A nanobody against a Muribaculaceae nitroreductase family protein

The nanobody covers a surface of this nitroreductase family protein where one face of a helix lies beside a pair of strands.

Target sequence: MSLGSKKRRPFTELFYDRDFEHPLSPKNRFGLALEMMRLAPSSTNSQPWRAVVADDTVHFYYKPLSKSSVLDCGIGICHFHETEKYQSHNGKFFKATCPPVSHESWKYLYSYKSNS

Starting nanobody: QVQLVESGGGSVQAGGSLRLSCAASGNLDGIVVFGWFRQAPGKEREGVAALALIFRSTYYADSVKGRFTVSLDNAKNTVYLQMNSLKPEDTALYYCAAAEEFDYPKVLQPSEYDYWGQGTQVTVSA

Here is the predicted structure of the unmutated complex.
Amino acid sequence: MSLGSKKRRPFTELFYDRDFEHPLSPKNRFGLALEMMRLAPSSTNSQPWRAVVADDTVHFYYKPLSKSSVLDCGIGICHFHETEKYQSHNGKFFKATCPPVSHESWKYLYSYKSNS
Amino acid sequence: QVQLVESGGGSVQAGGSLRLSCAASGNLDGIVVFGWFRQAPGKEREGVAALALIFRSTYYADSVKGRFTVSLDNAKNTVYLQMNSLKPEDTALYYCAAAEEFDYPKVLQPSEYDYWGQGTQVTVSA
């Protein structure tokens, strides 16, 4: 196994609809911004970002693969946000007091609520 | 809750430099952005600089862009404002602020911030 694999995880392995049991459609209203997140660089191509979309809100998580995973997830969220701005979409980032959707091992980080 | 304590203010001649510090303490878990604001006598409080924690991205008022730099020391929970090429119009009471929501277009608006320090005076003489 070489470090720096170029294999890119599919959209449906990373992004989910309402809970972690239902893959998100790439045609979702956040689809383009999440696609740009999916294509973001990460340390050793670890691709640790995960997300759940509920209505007009995206909840971001990271898979804790290494000490760099939280920083890598932040880079992915930056690509998401720049894509929202490019589309002239506005929203707010915030951090909920507890994980909006529970997951055994993936860590909740931030949420983004689109303005309606 | 969140406490913010500014320091590093003072008097300086035009063209000089100062570095302000903002020590943050308390429950910082929900904080997503820090901002620097200033208020001259008889004027409204205005945004100077901000740092969003999500991306470590920085934002500046046009009047200070290229002269001021905001930064964060995570180990010390301290936000800095490096002020270079100071002008008399930079004279003001400078405030540190923090918020639990980050709204990019409004990041320099005082109404977006939940927690405020007491302020530190900066005086720039001609």
């Amino acid at each position: 196994m070489s470090l720096g694999s170029k294999k890119r995880r599919p959209f449906t392995e990373l992004f989910y609809d309402r809970d972690f049991e239902h893959p998100l459609s790439p045609k979702n209203r956040f689809g383009l911004a999440l696609e740009m997140m999916r294509l973001a660089p990460s340390s050793t191509n670890s691709q640790p970002w995960r997300a759940v979309v509920a209505d007009d809100t995206v909840h971001f998580y990271y898979k804790p693969l290494s000490k760099s995973s939280v920083l890598d997830c932040g880079i992915g969220i930056c690509h998401f946000h720049e894509t929202e701005k490019y589309q002239s979409h506005n929203g707010k980032f915030f951090k909920a007091t507890c994980p909006p959707v529970s997951h055994e091992s993936w860590k909740y980080l931030y949420s983004y609520k689109s303005n309606s | 809750q969140v406490q913010l304590v500014e320091s590093g203010g003072g008097s300086v001649q035009a063209g000089g430099s100062l570095r302000l510090s903002c020590a943050a303490s308390g429950n910082l878990d929900g904080i997503v952005v820090f901002g620097w604001f200033r208020q001259a006598p008889g004027k409204e409080r205005e945004g100077v600089a901000a740092l969003a924690l999500i991306f470590r991205s920085t934002y500046y008022a046009d009047s200070v862009k290229g002269r001021f730099t905001v930064s964060l020391d995570n180990a010390k929970n301290t936000v800095y404002l490096q002020m270079n090429s100071l002008k008399p119009e930079d004279t003001a009471l400078y405030y540190c602020a923090a918020a639990e929501e980050f709204d990019y277009p409004k990041v320099l608006q005082p109404s977006e911030y939940d927690y405020w320090g007491q302020g530190t005076q900066v005086t720039v003489s001609a």

Nanobody numbering is sequential along the chain. All the structures and binding effects here come from calculation rather than experiment.

At the start, V32 in CDR1 rests on the target's F94 and Y110. I54 and F55 in CDR2 cover the target's helix around I77 and the adjacent F93, while CDR3 residues 101 to 104 run past the target's K92 and F93 to H81 and K85. Every substitution is in the nanobody, and the starting design is the first running best.

Round 1. Y104W, in CDR3, is predicted to leave binding about the same. Tryptophan lies against the target's H81 and K85 just as tyrosine does, so the larger ring finds no new partner. Tyrosine stays.

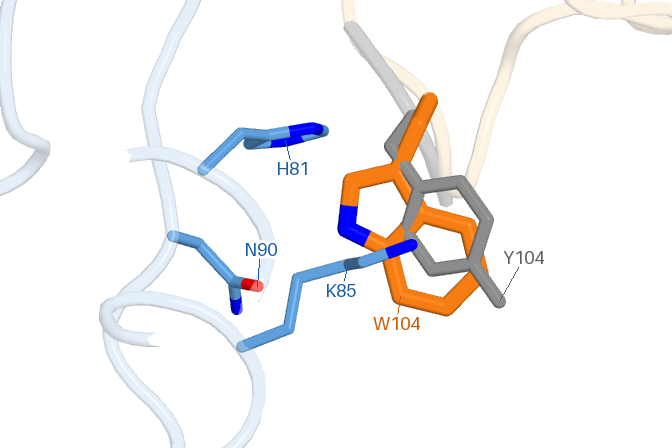
Y104W beside the target's H81, K85 and N90, with the old side chain gray, the new one orange and target residues blue. Throughout, dashed lines are the polar contacts of just the one model drawn; only those that persist from model to model count as bonds in the text.

Round 2. E101W+D103S, both in CDR3, is predicted to weaken binding and is set aside. E101 forms a salt bridge with the target's K92, which tryptophan trades for packing on K92, F94 and K113. Serine keeps D103's contact with K92 and adds a hydrogen bond to the target's G91 backbone. Removing two acids beside a lysine probably costs more than the new contacts repay, though neither substitution is tested alone.

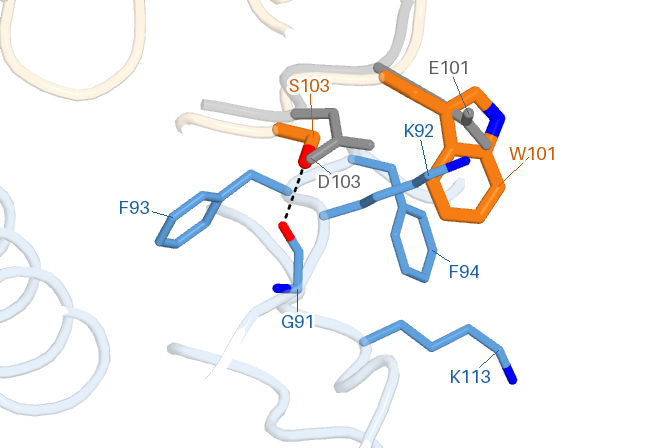
E101W+D103S with the target's G91, K92, F94 and K113.

Round 3. The CDR3 pair F102Y+Y104I is predicted to weaken binding sharply and is dropped. In the running best, F102 packs against the target's F93 and shares a backbone hydrogen bond with it, while Y104 covers H81 and K85. The variant cannot be placed reliably on the target, so whether the added hydroxyl or the branched isoleucine is responsible remains open.

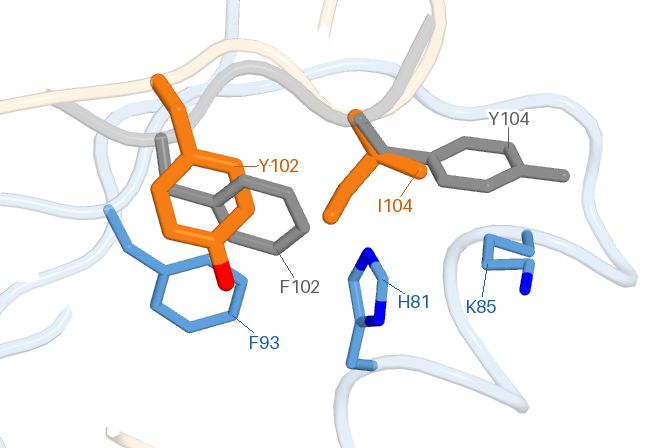
F102Y+Y104I near the target's H81, K85 and F93.

Round 4. With I54P, in CDR2, predicted binding is essentially unchanged, and isoleucine is retained. Proline still meets the target's F93 and Y110 but no longer reaches I77, while the neighboring nanobody residue F55 picks up the target's G74. The loss and gain may roughly cancel.

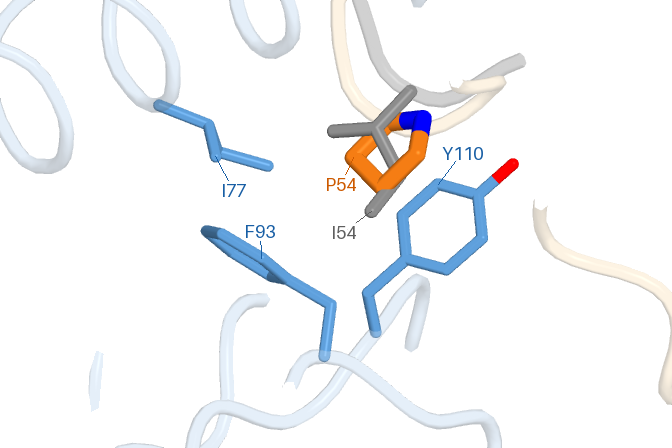
I54P among the target's I77, F93 and Y110.

Round 5. I54L is predicted to weaken binding, so isoleucine stays again. Leucine touches the same target residues, I77, F93 and Y110, and the contacts do not explain the loss. Since proline is tolerated, side-chain shape or loop conformation may matter more here than hydrophobicity alone.

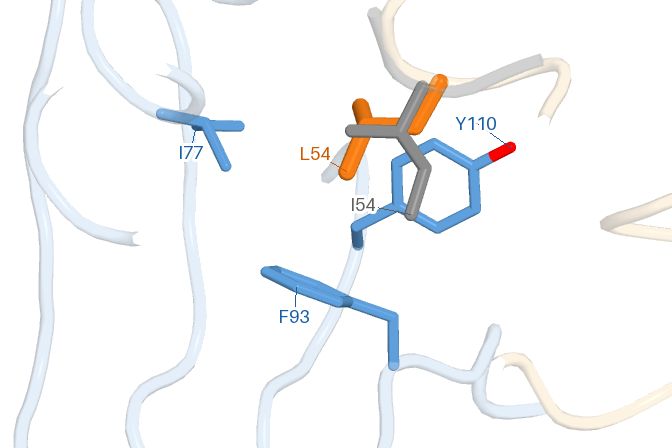
I54L against the target's I77, F93 and Y110.

Round 6. Y104E is predicted to strengthen binding and gives a new running best. Glutamate preserves tyrosine's packing on the target's H81 and K85 and adds a salt bridge to K85. With tryptophan having made no difference, this end of the helix appears to reward a complementary charge more than aromatic area.

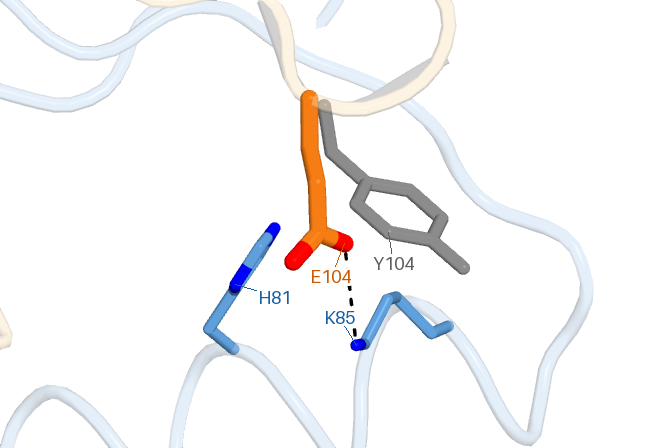
Y104E alongside the target's H81 and K85.

Round 7. L53R+I54R, in CDR2, is predicted to weaken binding greatly and is discarded. Beforehand, L53 grazes the target's Y110, and I54 sits on I77, F93 and Y110. Afterwards, no dependable binding arrangement emerges. Two long, charged side chains plausibly suit this largely nonpolar patch poorly, but their effects cannot be separated.

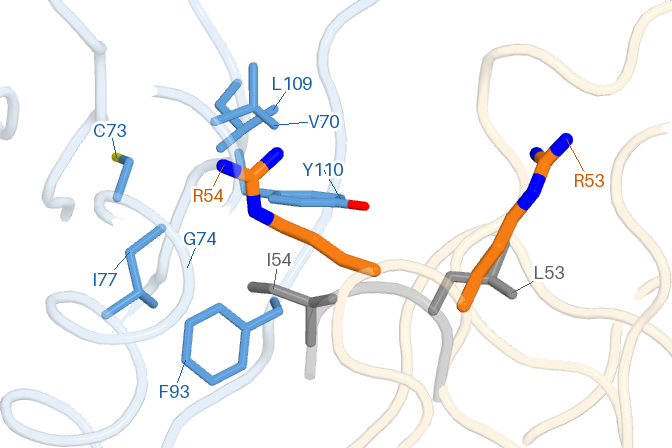
L53R+I54R, laid onto the earlier design's pose, near the target's I77, F93, L109 and Y110.

Round 8. A99S, early in CDR3, has no clear effect on predicted binding. Neither alanine nor serine keeps a stable contact with the target, so the hydroxyl has no evident partner there. The running best keeps alanine.

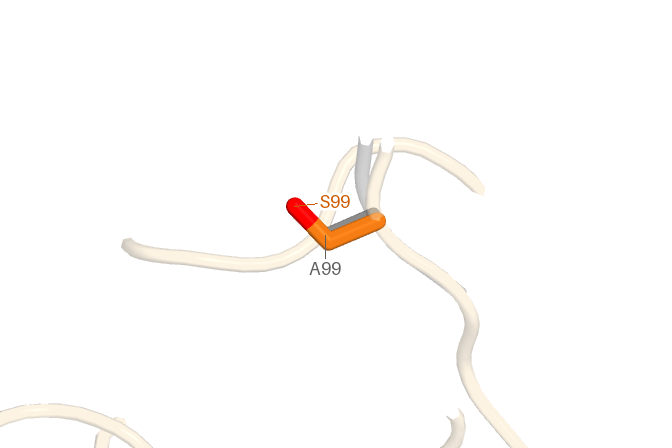
A99S, with no target residue close enough to be drawn.

Round 9. L53W is predicted to weaken binding by a wide margin, and leucine remains. Both side chains only brush the target's Y110, so the contacts offer no explanation. The bulky indole might disturb the shape of CDR2.

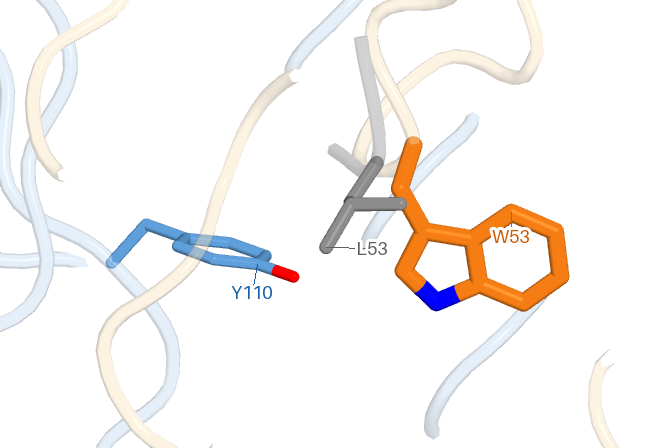
L53W next to the target's Y110.

Round 10. E100L, in CDR3, is predicted to strengthen binding and joins the running best. Glutamate and leucine alike make only glancing contact with the target's F93, F94 and K95, so no new interaction accounts for the gain. Shedding a charge near two aromatic rings may help, or leucine may steady the loop.

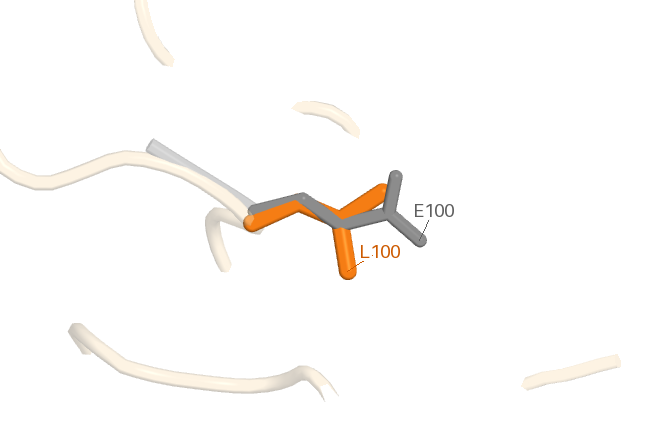
E100L, with no target residue near enough to appear.

Round 11. Predicted binding holds about level with P105T, in CDR3, which is not carried forward. Proline has no lasting target contact, and threonine merely skims the target's N90, apparently too lightly to matter.

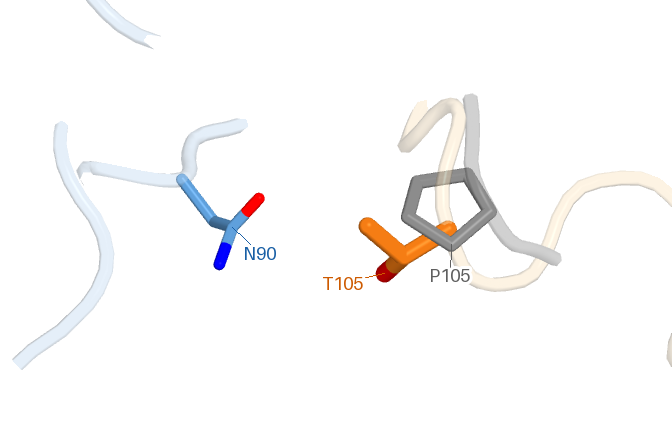
P105T near the target's N90.

Round 12. Together, the CDR2 substitutions F55Y+R56G are predicted to strengthen binding, and both enter the running best. F55 packs on the target's I77, C78, H81 and F93. Tyrosine keeps the three helix contacts, gives up F93, reaches G74 and hydrogen bonds to H81. Position 56 has no consistent target contact as either arginine or glycine. Elsewhere, the nanobody's L53 gains a backbone hydrogen bond to the target's Y110, and its E104 packs on K85 but now lies near the like charge of the target's E82. The new hydrogen bonds are a plausible source of the gain, and glycine may let the loop settle differently, so neither substitution can take the credit alone.

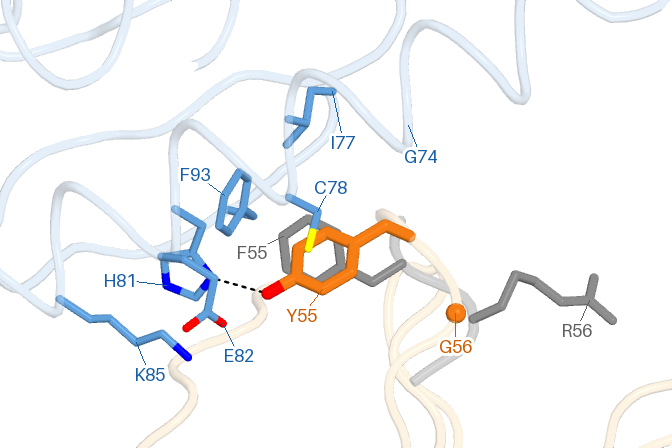
F55Y+R56G with the target's G74, I77, C78, H81 and F93.

Round 13. Y55K is predicted to weaken binding severely, and tyrosine is kept. Lysine still hydrogen bonds to the target's H81, but of tyrosine's packing partners it retains only C78, and it brings a positive charge close to K85. The bond from the nanobody's L53 to the target's Y110 also disappears. A hydrogen bond to H81 thus seems insufficient without a ring covering the helix, especially with repulsion nearby.

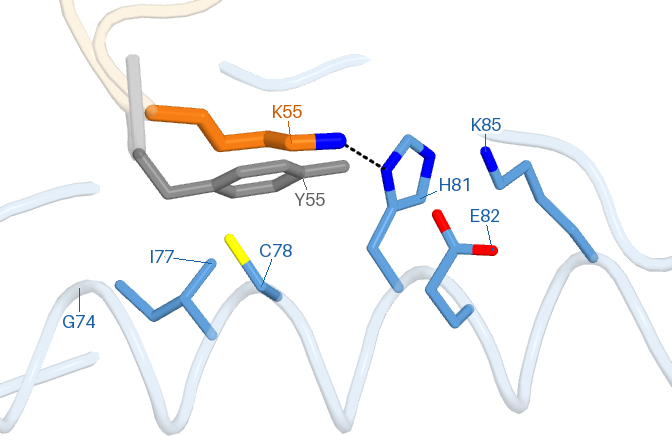
Y55K facing the target's C78, H81 and K85.

Round 14. G30T, in CDR1, leaves predicted binding much as it is. Glycine lightly touches the target's K95, whereas threonine packs on T97. This peripheral contact seems to add little, and glycine stays.

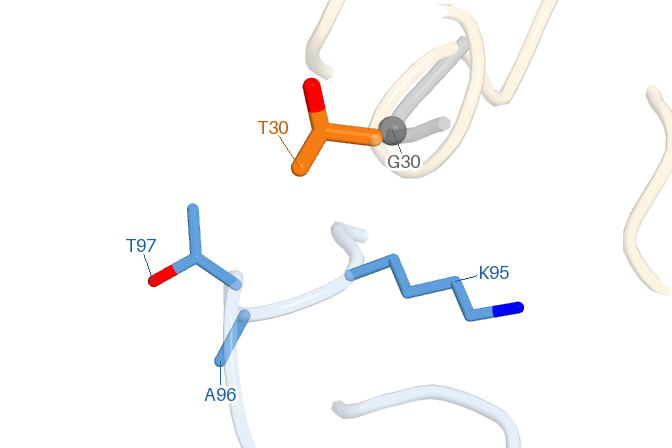
G30T beside the target's K95, A96 and T97.

Round 15. D103W is predicted to make little difference to binding and is not adopted. Tryptophan packs on the target's K92 as aspartate does, and the nanobody's E104 is no longer close to the target's E82, with no net benefit. An acid at 103 looks dispensable, which hints that the loss in round 2 owes more to replacing E101.

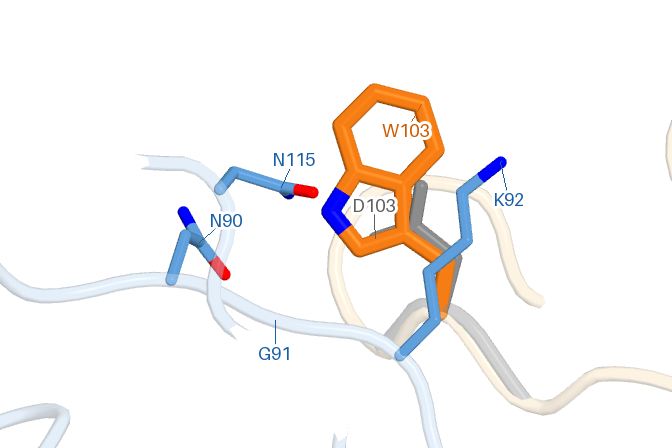
D103W with the target's N90, G91, K92 and N115.

The overall best design comes from round 12 and carries F55Y+R56G+E100L+Y104E. It is predicted to bind far more strongly than the start, with a confidently modelled interface.

Final nanobody: QVQLVESGGGSVQAGGSLRLSCAASGNLDGIVVFGWFRQAPGKEREGVAALALIYGSTYYADSVKGRFTVSLDNAKNTVYLQMNSLKPEDTALYYCAAALEFDEPKVLQPSEYDYWGQGTQVTVSA

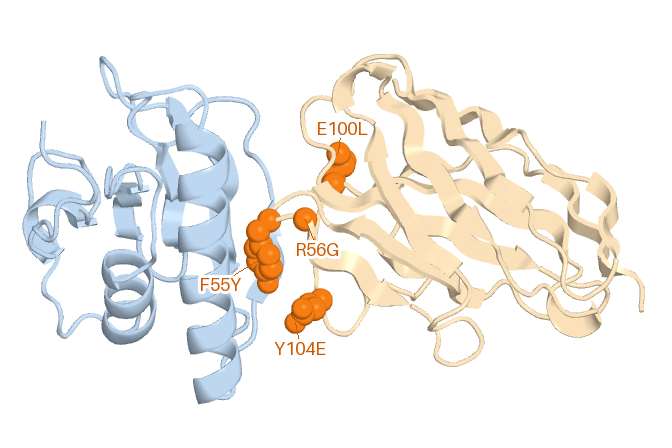
The final complex, with the target pale blue, the nanobody pale orange and side chains that differ from the start as orange spheres.

Against this target, the predictions favor a nonpolar core flanked by acids that meet lysines. Nanobody position 55 does best with an aromatic ring over the target's G74, I77, C78 and H81, as tyrosine paired with glycine at 56. Isoleucine or proline at 54 suits the target's F93 and Y110. V32 and F102, neither tested alone, complete the cover of the strands, with F102 and L53 supplying backbone hydrogen bonds. Glutamate at 104 pairs with the target's K85, and glutamate at 101, on less direct evidence, is worth keeping for K92. Leucine is preferred to glutamate at 100, while 30, 99, 103 and 105 tolerate their single substitutions.

The predictions argue against positive charge at positions 53 to 55, tryptophan at 53, leucine at 54, and the pairs E101W+D103S and F102Y+Y104I.